Biochemist: The target is the CRISPR type III-B/RAMP module-associated protein Cmr5, from a Blastocatellia bacterium, with this sequence: MLTRSQKLAQLVYEKVSAHGDRSKDEKDKYGAMAQKLPVLVRTAGLAQAIAFLEAKSKSKGGEMNGHLLKDLSGVLGLSSEEFVRKCREVELIGYLRLTQDVLAALLWFKRFSVSVLEDK

The starting design is a 70-residue minibinder: MSLLEFAFERSLSGLLFIVRMEGKSEEEVRDAERRARRAYRDGRREHGDPNAVLRQVLDQNYQILNEIFQ

Backbone model:
């Protein structure tokens, strides 16, 4: 029987490991943002962190940031468009809950980006 | 300080943190701040609901980041 945290970890692992055969450069880009993003959420707030991620995904060379945004959104059961929009909603309880859900998922994105995608 | 004002100042701090972290010029940081503060002032005049003011501010922060990093 899997706890809620263990079910979340399994979903994130599946998303991250799908990038395992990409080039070192692609994996490094995905991993760098995955390690940076939880700090950005805590420091700058969910709305600013996700807006930054989306802006970087649209810039030249930002494809792996787009994959991270899509993967994170998918773990939360949302399309990227739905997720970005939700991060700008300010109904107090819903926003705080979304922030906590995002941080819980990002813990696993950070961990698996290191363990699965980085060379040892 | 009101709850709304506190939430705005926190959102502004977060916006400027990101802009500075990515190495943007002092002029770009000041422009981002001016635009965010304008959105807050305009929101305060246009809305009685604090949530509507914050949504306007967050929408402007979103636009600022898209412009700066595109």
């Amino acid at each position: 029987m899997l706890t809620r945290s263990q079910k979340l970890a399994q979903l994130v692992y599946e998303k991250v490991s799908a990038h395992g055969d990409r080039s070192k450069d692609e994996k490094d880009k995905y991993g760098a943002m995955a390690q940076k993003l939880p700090v950005l959420v805590r420091t700058a707030g969910l709305a600013q962190a996700i807006a930054f991620l989306e802006a970087k995904s649209k810039s030249k060379g930002g494809e792996m940031n787009g994959h991270l945004l899509k993967d994170l959104s998918g773990v939360l059961g949302l399309s990227s468009e739905e997720f970005v929009r939700k991060c700008r909603e300010v109904e107090l309880i819903g926003y705080l809950r979304l922030t906590q859900d995002v941080l819980a998922a990002l813990l696993w994105f950070k961990r698996f980006s290191v363990s699965v995608l980085e060379d040892k | 300080m009101s709850l709304l004002e506190f939430a705005f100042e926190r959102s502004l701090s977060g916006l400027l943190f990101i802009v500075r972290m990515e190495g943007k010029s002092e002029e770009e940081v000041r422009d981002a701040e001016r635009r965010a503060r304008r959105a807050y002032r305009d929101g305060r005049r246009e809305h009685g609901d604090p949530n509507a003011v914050l949504r306007q501010v967050l929408d402007q922060n979103y636009q600022i980041l898209n412009e700066i990093f595109q």

How does it sit on the target?

Structural biologist: Nothing here is measured: the structures are predicted, and each outcome comes from comparing computed interfaces. The binder uses helices 1 and 3. From helix 1, F17, I18 and M21 cover a largely hydrophobic target patch around L40, A44 and F52, while E22 pairs with target K36 and K56. From helix 3, L58, Y62, L65 and F69 lie along the target helix bearing A47, A51 and F52. Binder N61 and Y62 hydrogen-bond to target Q48 and E54 respectively, and binder D59 forms a salt bridge with target R88.

Biochemist: Take L15F in binder helix 1, where the leucine only grazes target Q48. What happens?

Structural biologist: The ranking is essentially unchanged, so the starting design remains the incumbent. The ring rests against target Q48, binder S11 and N51 gain hydrogen bonds, and binder E22 loses its bridge to target K36. These shifts bring no net benefit.

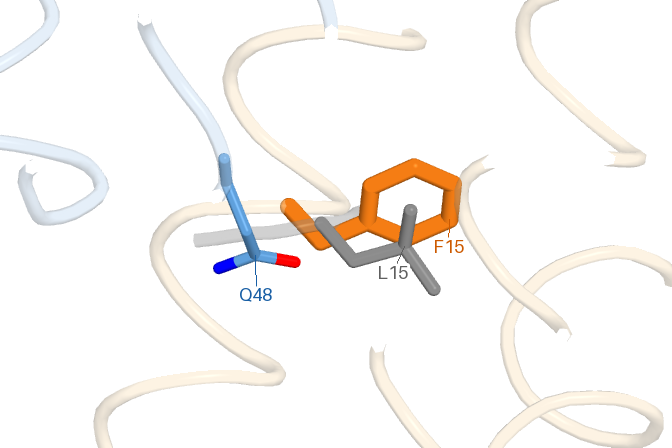
L15F beside target Q48, with the old side chain in gray, the new one in orange and the target in blue. The close-ups each come from a single predicted structure, whose polar contacts are dashed; a bond that most other predictions lack is treated as absent in the text.

Biochemist: What about M21I with R55I? In helix 1, M21 contacts target K36, L40 and F52; in helix 3, R55 just brushes target R88 and V90.

Structural biologist: That is a large predicted loss, and both edits are dropped. The variant cannot be placed reliably, so its contacts are unknown. A shorter, branched isoleucine may fit the patch less well than flexible methionine, but either edit could be responsible.

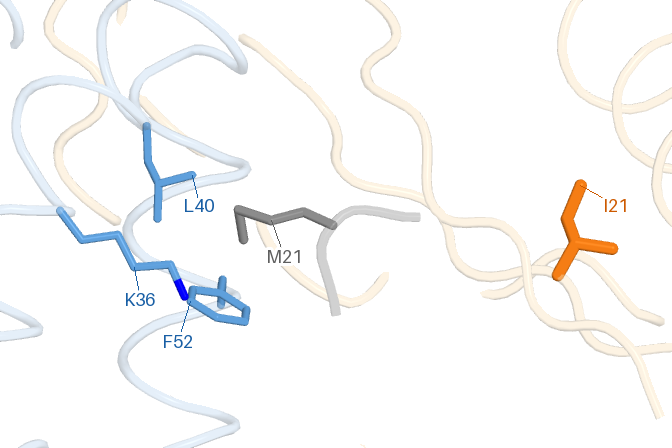
M21I, overlaid on the earlier design's pose, with target K36, L40 and F52.

Biochemist: Binder N66, in helix 3, lies against target A55. How does N66Q fare?

Structural biologist: It ranks far higher and becomes the incumbent. Glutamine keeps that contact and adds a hydrogen bond to the backbone of target A51, although binder L65 loses touch with target F52. The extra methylene probably lets the amide reach a partner that asparagine cannot.

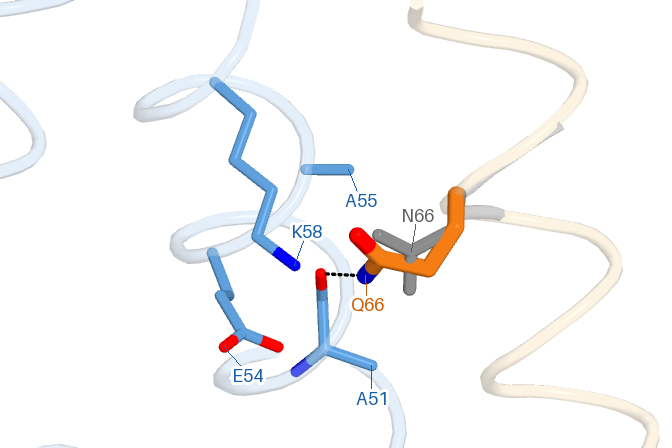
N66Q with target A51, E54, A55 and K58.

Biochemist: On the same helix, N61 hydrogen-bonds to target Q48. What does N61M do?

Structural biologist: The calculation strongly disfavors it, so N61 stays. Methionine still lies against Q48, and binder L54 gains contact with target L92, but the hydrogen bond is gone. Covering a target amide without offering it a polar partner is likely costly.

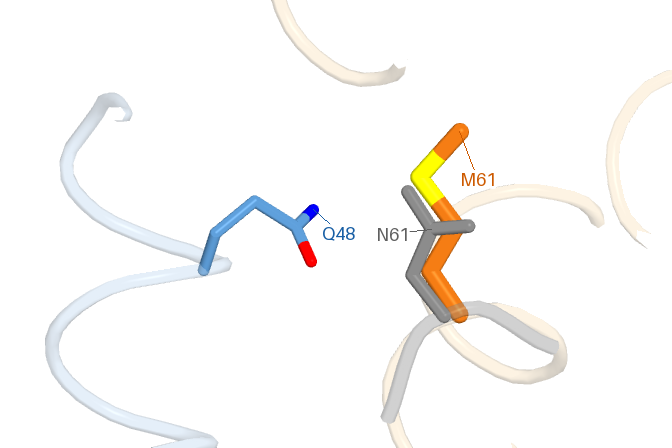
N61M next to target Q48.

Biochemist: Back in helix 1, what if L15, at the fringe of target Q48, takes the edit L15S?

Structural biologist: This variant ranks far lower, and leucine is kept. Serine's own contact remains marginal. Binder S11 gains a hydrogen bond to target Q48 while binder N61 loses its own, and binder M21 parts from target F52. Since phenylalanine is tolerated here, I infer that hydrophobic bulk holds the neighboring contacts in place.

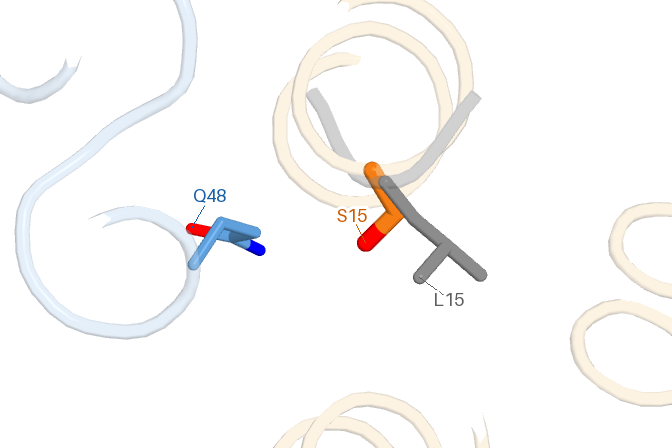
L15S near target Q48.

Biochemist: Consider S11A with L65I. S11 in helix 1 skims target Q48, and L65 in helix 3 meets target Q48 and A51.

Structural biologist: The pair gives a predicted gain, and both join Q66 in the incumbent. A11 still only skims Q48, while I65 keeps the leucine's contacts and adds target F52. Binder L54 picks up target L92, and binder E22 loses its bridge to target K56. Snugger packing or alanine's preference for helices might explain the gain, but neither edit can be credited alone.

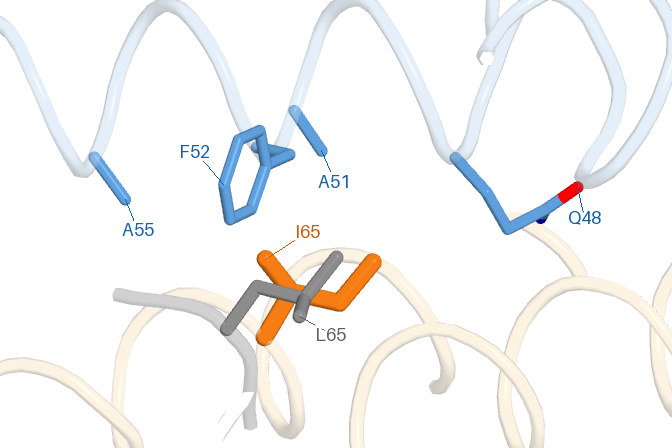
L65I among target Q48, A51, F52 and A55.

Biochemist: And Y62F with Q66M, both in helix 3? Y62 contacts target A51, V84 and R88 and hydrogen-bonds to E54. Q66 touches target A55 and bonds to the A51 backbone.

Structural biologist: Together they rank lower, and neither is carried forward. The new side chains keep the same packing partners, but both hydrogen bonds disappear with the hydroxyl and the amide. That suggests at least one of those bonds matters.

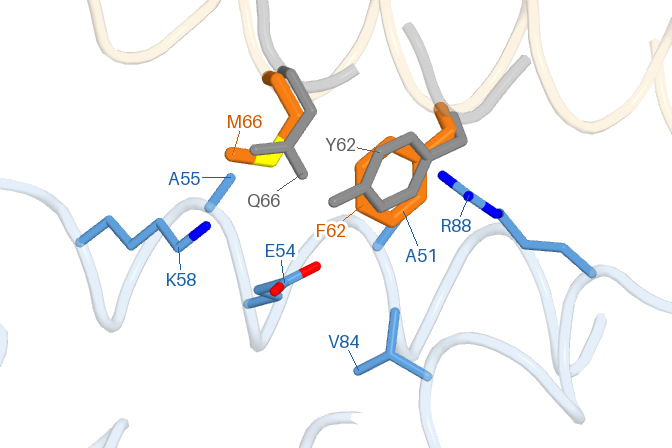
Y62F and Q66M with target A51, E54, A55, K58, V84 and R88.

Biochemist: Binder F6, in helix 1, makes no consistent contact with the target. What comes of F6Y?

Structural biologist: It comes out about level, so the incumbent stands. Tyrosine finds no lasting partner either, and its hydroxyl presumably lies too far from the interface to matter.

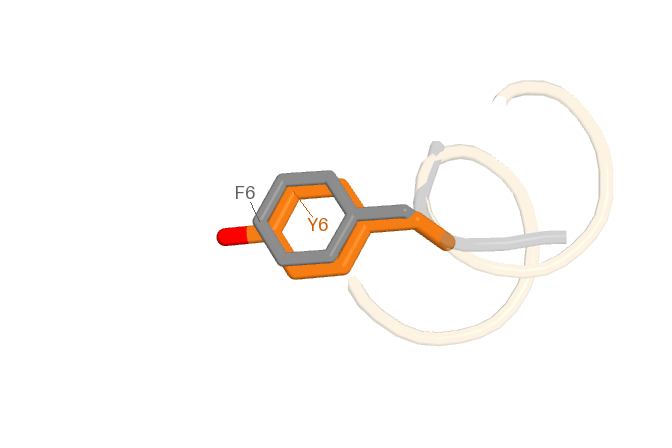
F6Y, with no target residue close enough to be drawn.

Biochemist: Suppose helix 3 takes D59E and F69Y. D59 pairs with target R88, and F69 rests on target F52, A55 and K56.

Structural biologist: The calculation has no real preference, and neither edit is adopted. E59 keeps the salt bridge and also lies along R88, Y69 keeps the ring's partners, and binder I65 loses target F52. Both edits seem to preserve the relevant chemistry, though opposing effects could cancel.

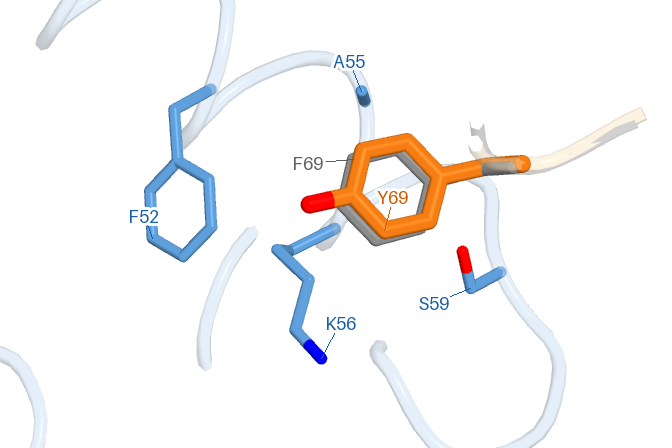
F69Y with target F52, A55, K56 and S59.

Biochemist: Binder L58, in helix 3, sits against target A47 and R88. How does L58M compare?

Structural biologist: It roughly ties with the incumbent and is set aside. Methionine keeps both contacts and extends to target Y95, so merely reaching that ring appears to add little.

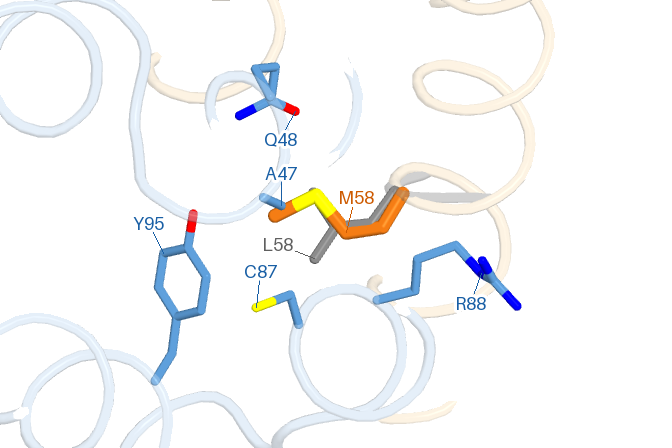
L58M with target A47, Q48, C87, R88 and Y95.

Biochemist: And L58H, replacing that same leucine beside target A47 and R88?

Structural biologist: Histidine is favored by the calculation and enters the incumbent. It touches target A47, R88 and Y95, just as methionine does, so the contacts alone don't explain the difference. A flat, polar ring may better suit a site bordered by arginine and tyrosine.

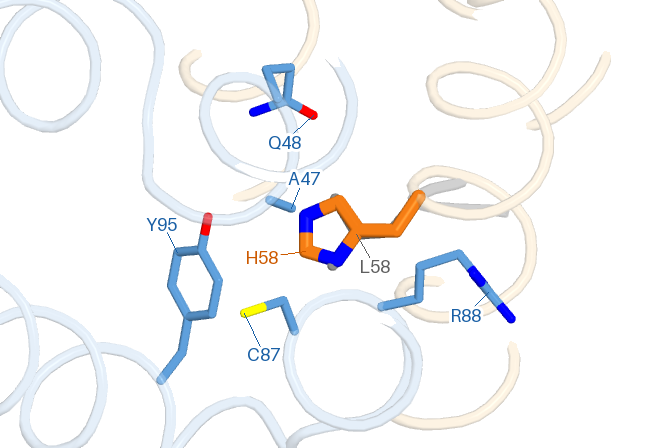
L58H with target A47, Q48, C87, R88 and Y95.

Biochemist: A helical turn away, binder L54 leans on target L92. What is the effect of L54M?

Structural biologist: The ranking hardly moves, and L54 stays. Methionine also meets L92, while binder L3 loses its contact there and binder H58 gains a hydrogen bond to the backbone of target R88. Either hydrophobic side chain seems adequate.

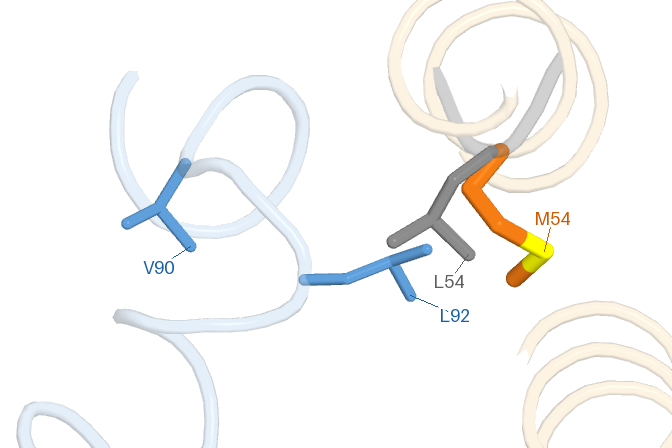
L54M beside target V90 and L92.

Biochemist: What about L3Y with N61Y? L3 in helix 1 touches target L92, and N61 in helix 3 has its hydrogen bond to target Q48.

Structural biologist: The predicted loss is large, so the incumbent holds. Each tyrosine meets the same partner as before, but position 61 no longer forms its hydrogen bond. The backbone of binder A11 bonds to Q48 instead, and binder H58 loses target R88. Given N61M, I suspect N61Y, although L3Y may contribute.

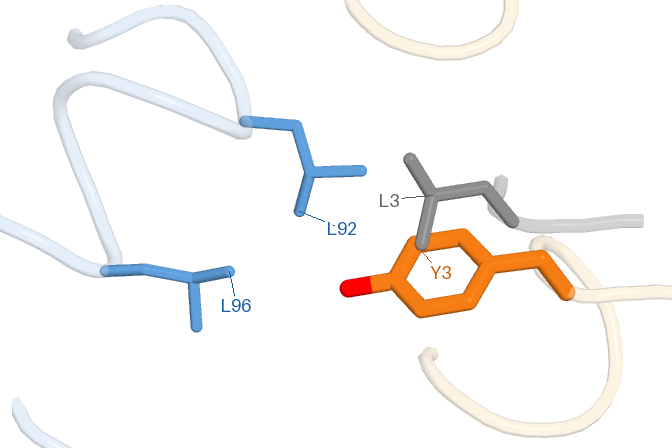
L3Y beside target L92 and L96.

Biochemist: Binder A11, in helix 1, has only glancing contact with target Q48. Where does A11H land?

Structural biologist: It ranks far lower, and alanine is retained. Histidine hydrogen-bonds to target Q48 and reaches target Y95, so the new contacts don't account for the loss. Perhaps the ring crowds a space that accommodates serine or alanine.

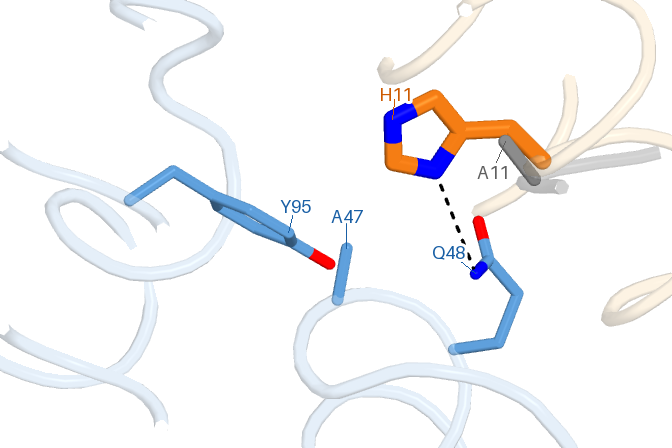
A11H with target A47, Q48 and Y95.

Biochemist: In helix 3, Y62 now lies against target A51, E54 and R88, still hydrogen-bonded to E54. What does Y62E give?

Structural biologist: A predicted loss, so tyrosine stays. Glutamate keeps target A51 and forms a salt bridge with R88, but puts its negative charge near that of target E54. Binder Q66 also loses target A55, while binder H58 gains a bond to the R88 backbone. Repulsion and the missing phenol group probably outweigh the additions.

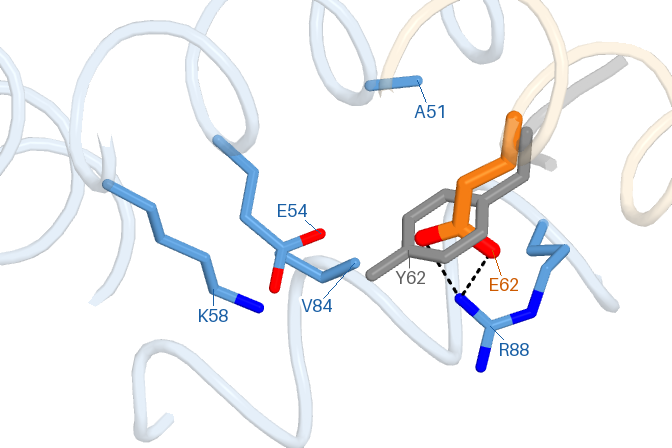
Y62E with target A51, E54, K58, V84 and R88.

Biochemist: Binder E22, in helix 1, currently rests against target F52. How about E22F?

Structural biologist: There is no appreciable change in rank, and E22 is kept. Phenylalanine covers target L40 and F52, but binder F17 and M21 both lose L40, and M21 also loses target K36. The ring appears to take over surface its neighbors already cover.

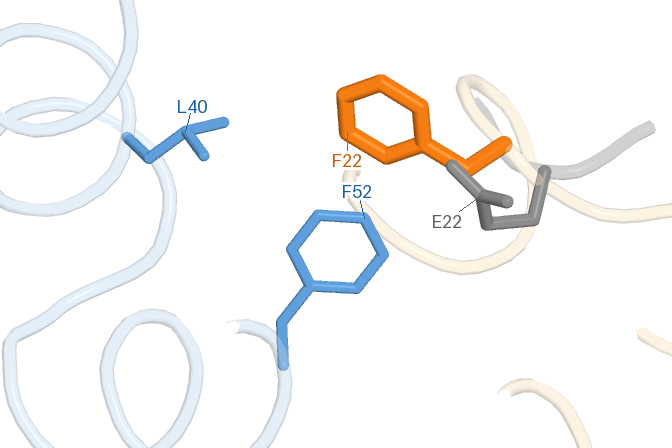
E22F against target L40 and F52.

Biochemist: Binder D59, in helix 3, has its salt bridge to target R88. What happens with D59A?

Structural biologist: The result is about neutral, leaving the incumbent in place. Alanine loses the bridge and scarcely reaches R88. The ion pair therefore looks dispensable, perhaps because water competes well for those charges.

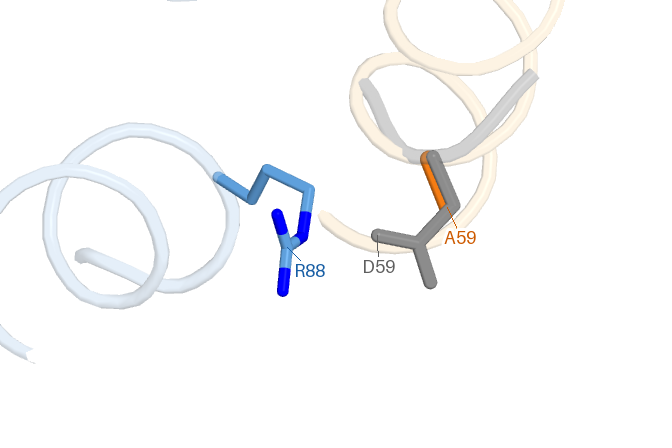
D59A near target R88.

Biochemist: Which design is best overall?

Structural biologist: The one carrying S11A, L58H, L65I and N66Q, which ranks far higher than the start and has a confidently predicted interface. Its sequence is: MSLLEFAFERALSGLLFIVRMEGKSEEEVRDAERRARRAYRDGRREHGDPNAVLRQVHDQNYQIIQEIFQ

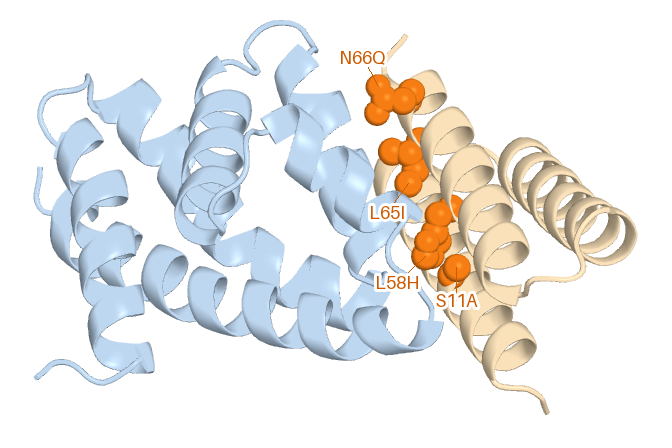
The final complex, with the target in pale blue, the binder in pale orange and the side chains that differ from the start as orange spheres.

Biochemist: So what does this target want from a binder?

Structural biologist: The predictions favor hydrophobic cover around target L40 and F52, supplied by binder F17, I18, M21, I65 and F69, together with well-placed polar groups on helix 3. That means asparagine at 61 for target Q48, glutamine at 66 for the backbone of target A51, tyrosine at 62 for target E54, and histidine at 58 beside target R88 and Y95. On helix 1, they favor a small residue at 11 and a bulky hydrophobic one at 15, though neither makes much direct contact in the best design. Binder positions 6, 22, 54 and 59 tolerate the edits tried.

They disfavor replacing the hydrogen-bonding groups of helix 3 with nonpolar ones, putting a negative charge beside target E54, and using histidine at binder position 11 or serine at 15. The paired isoleucines at 21 and 55 and paired tyrosines at 3 and 61 are also strongly disfavored. An added contact alone is a poor guide to a predicted gain.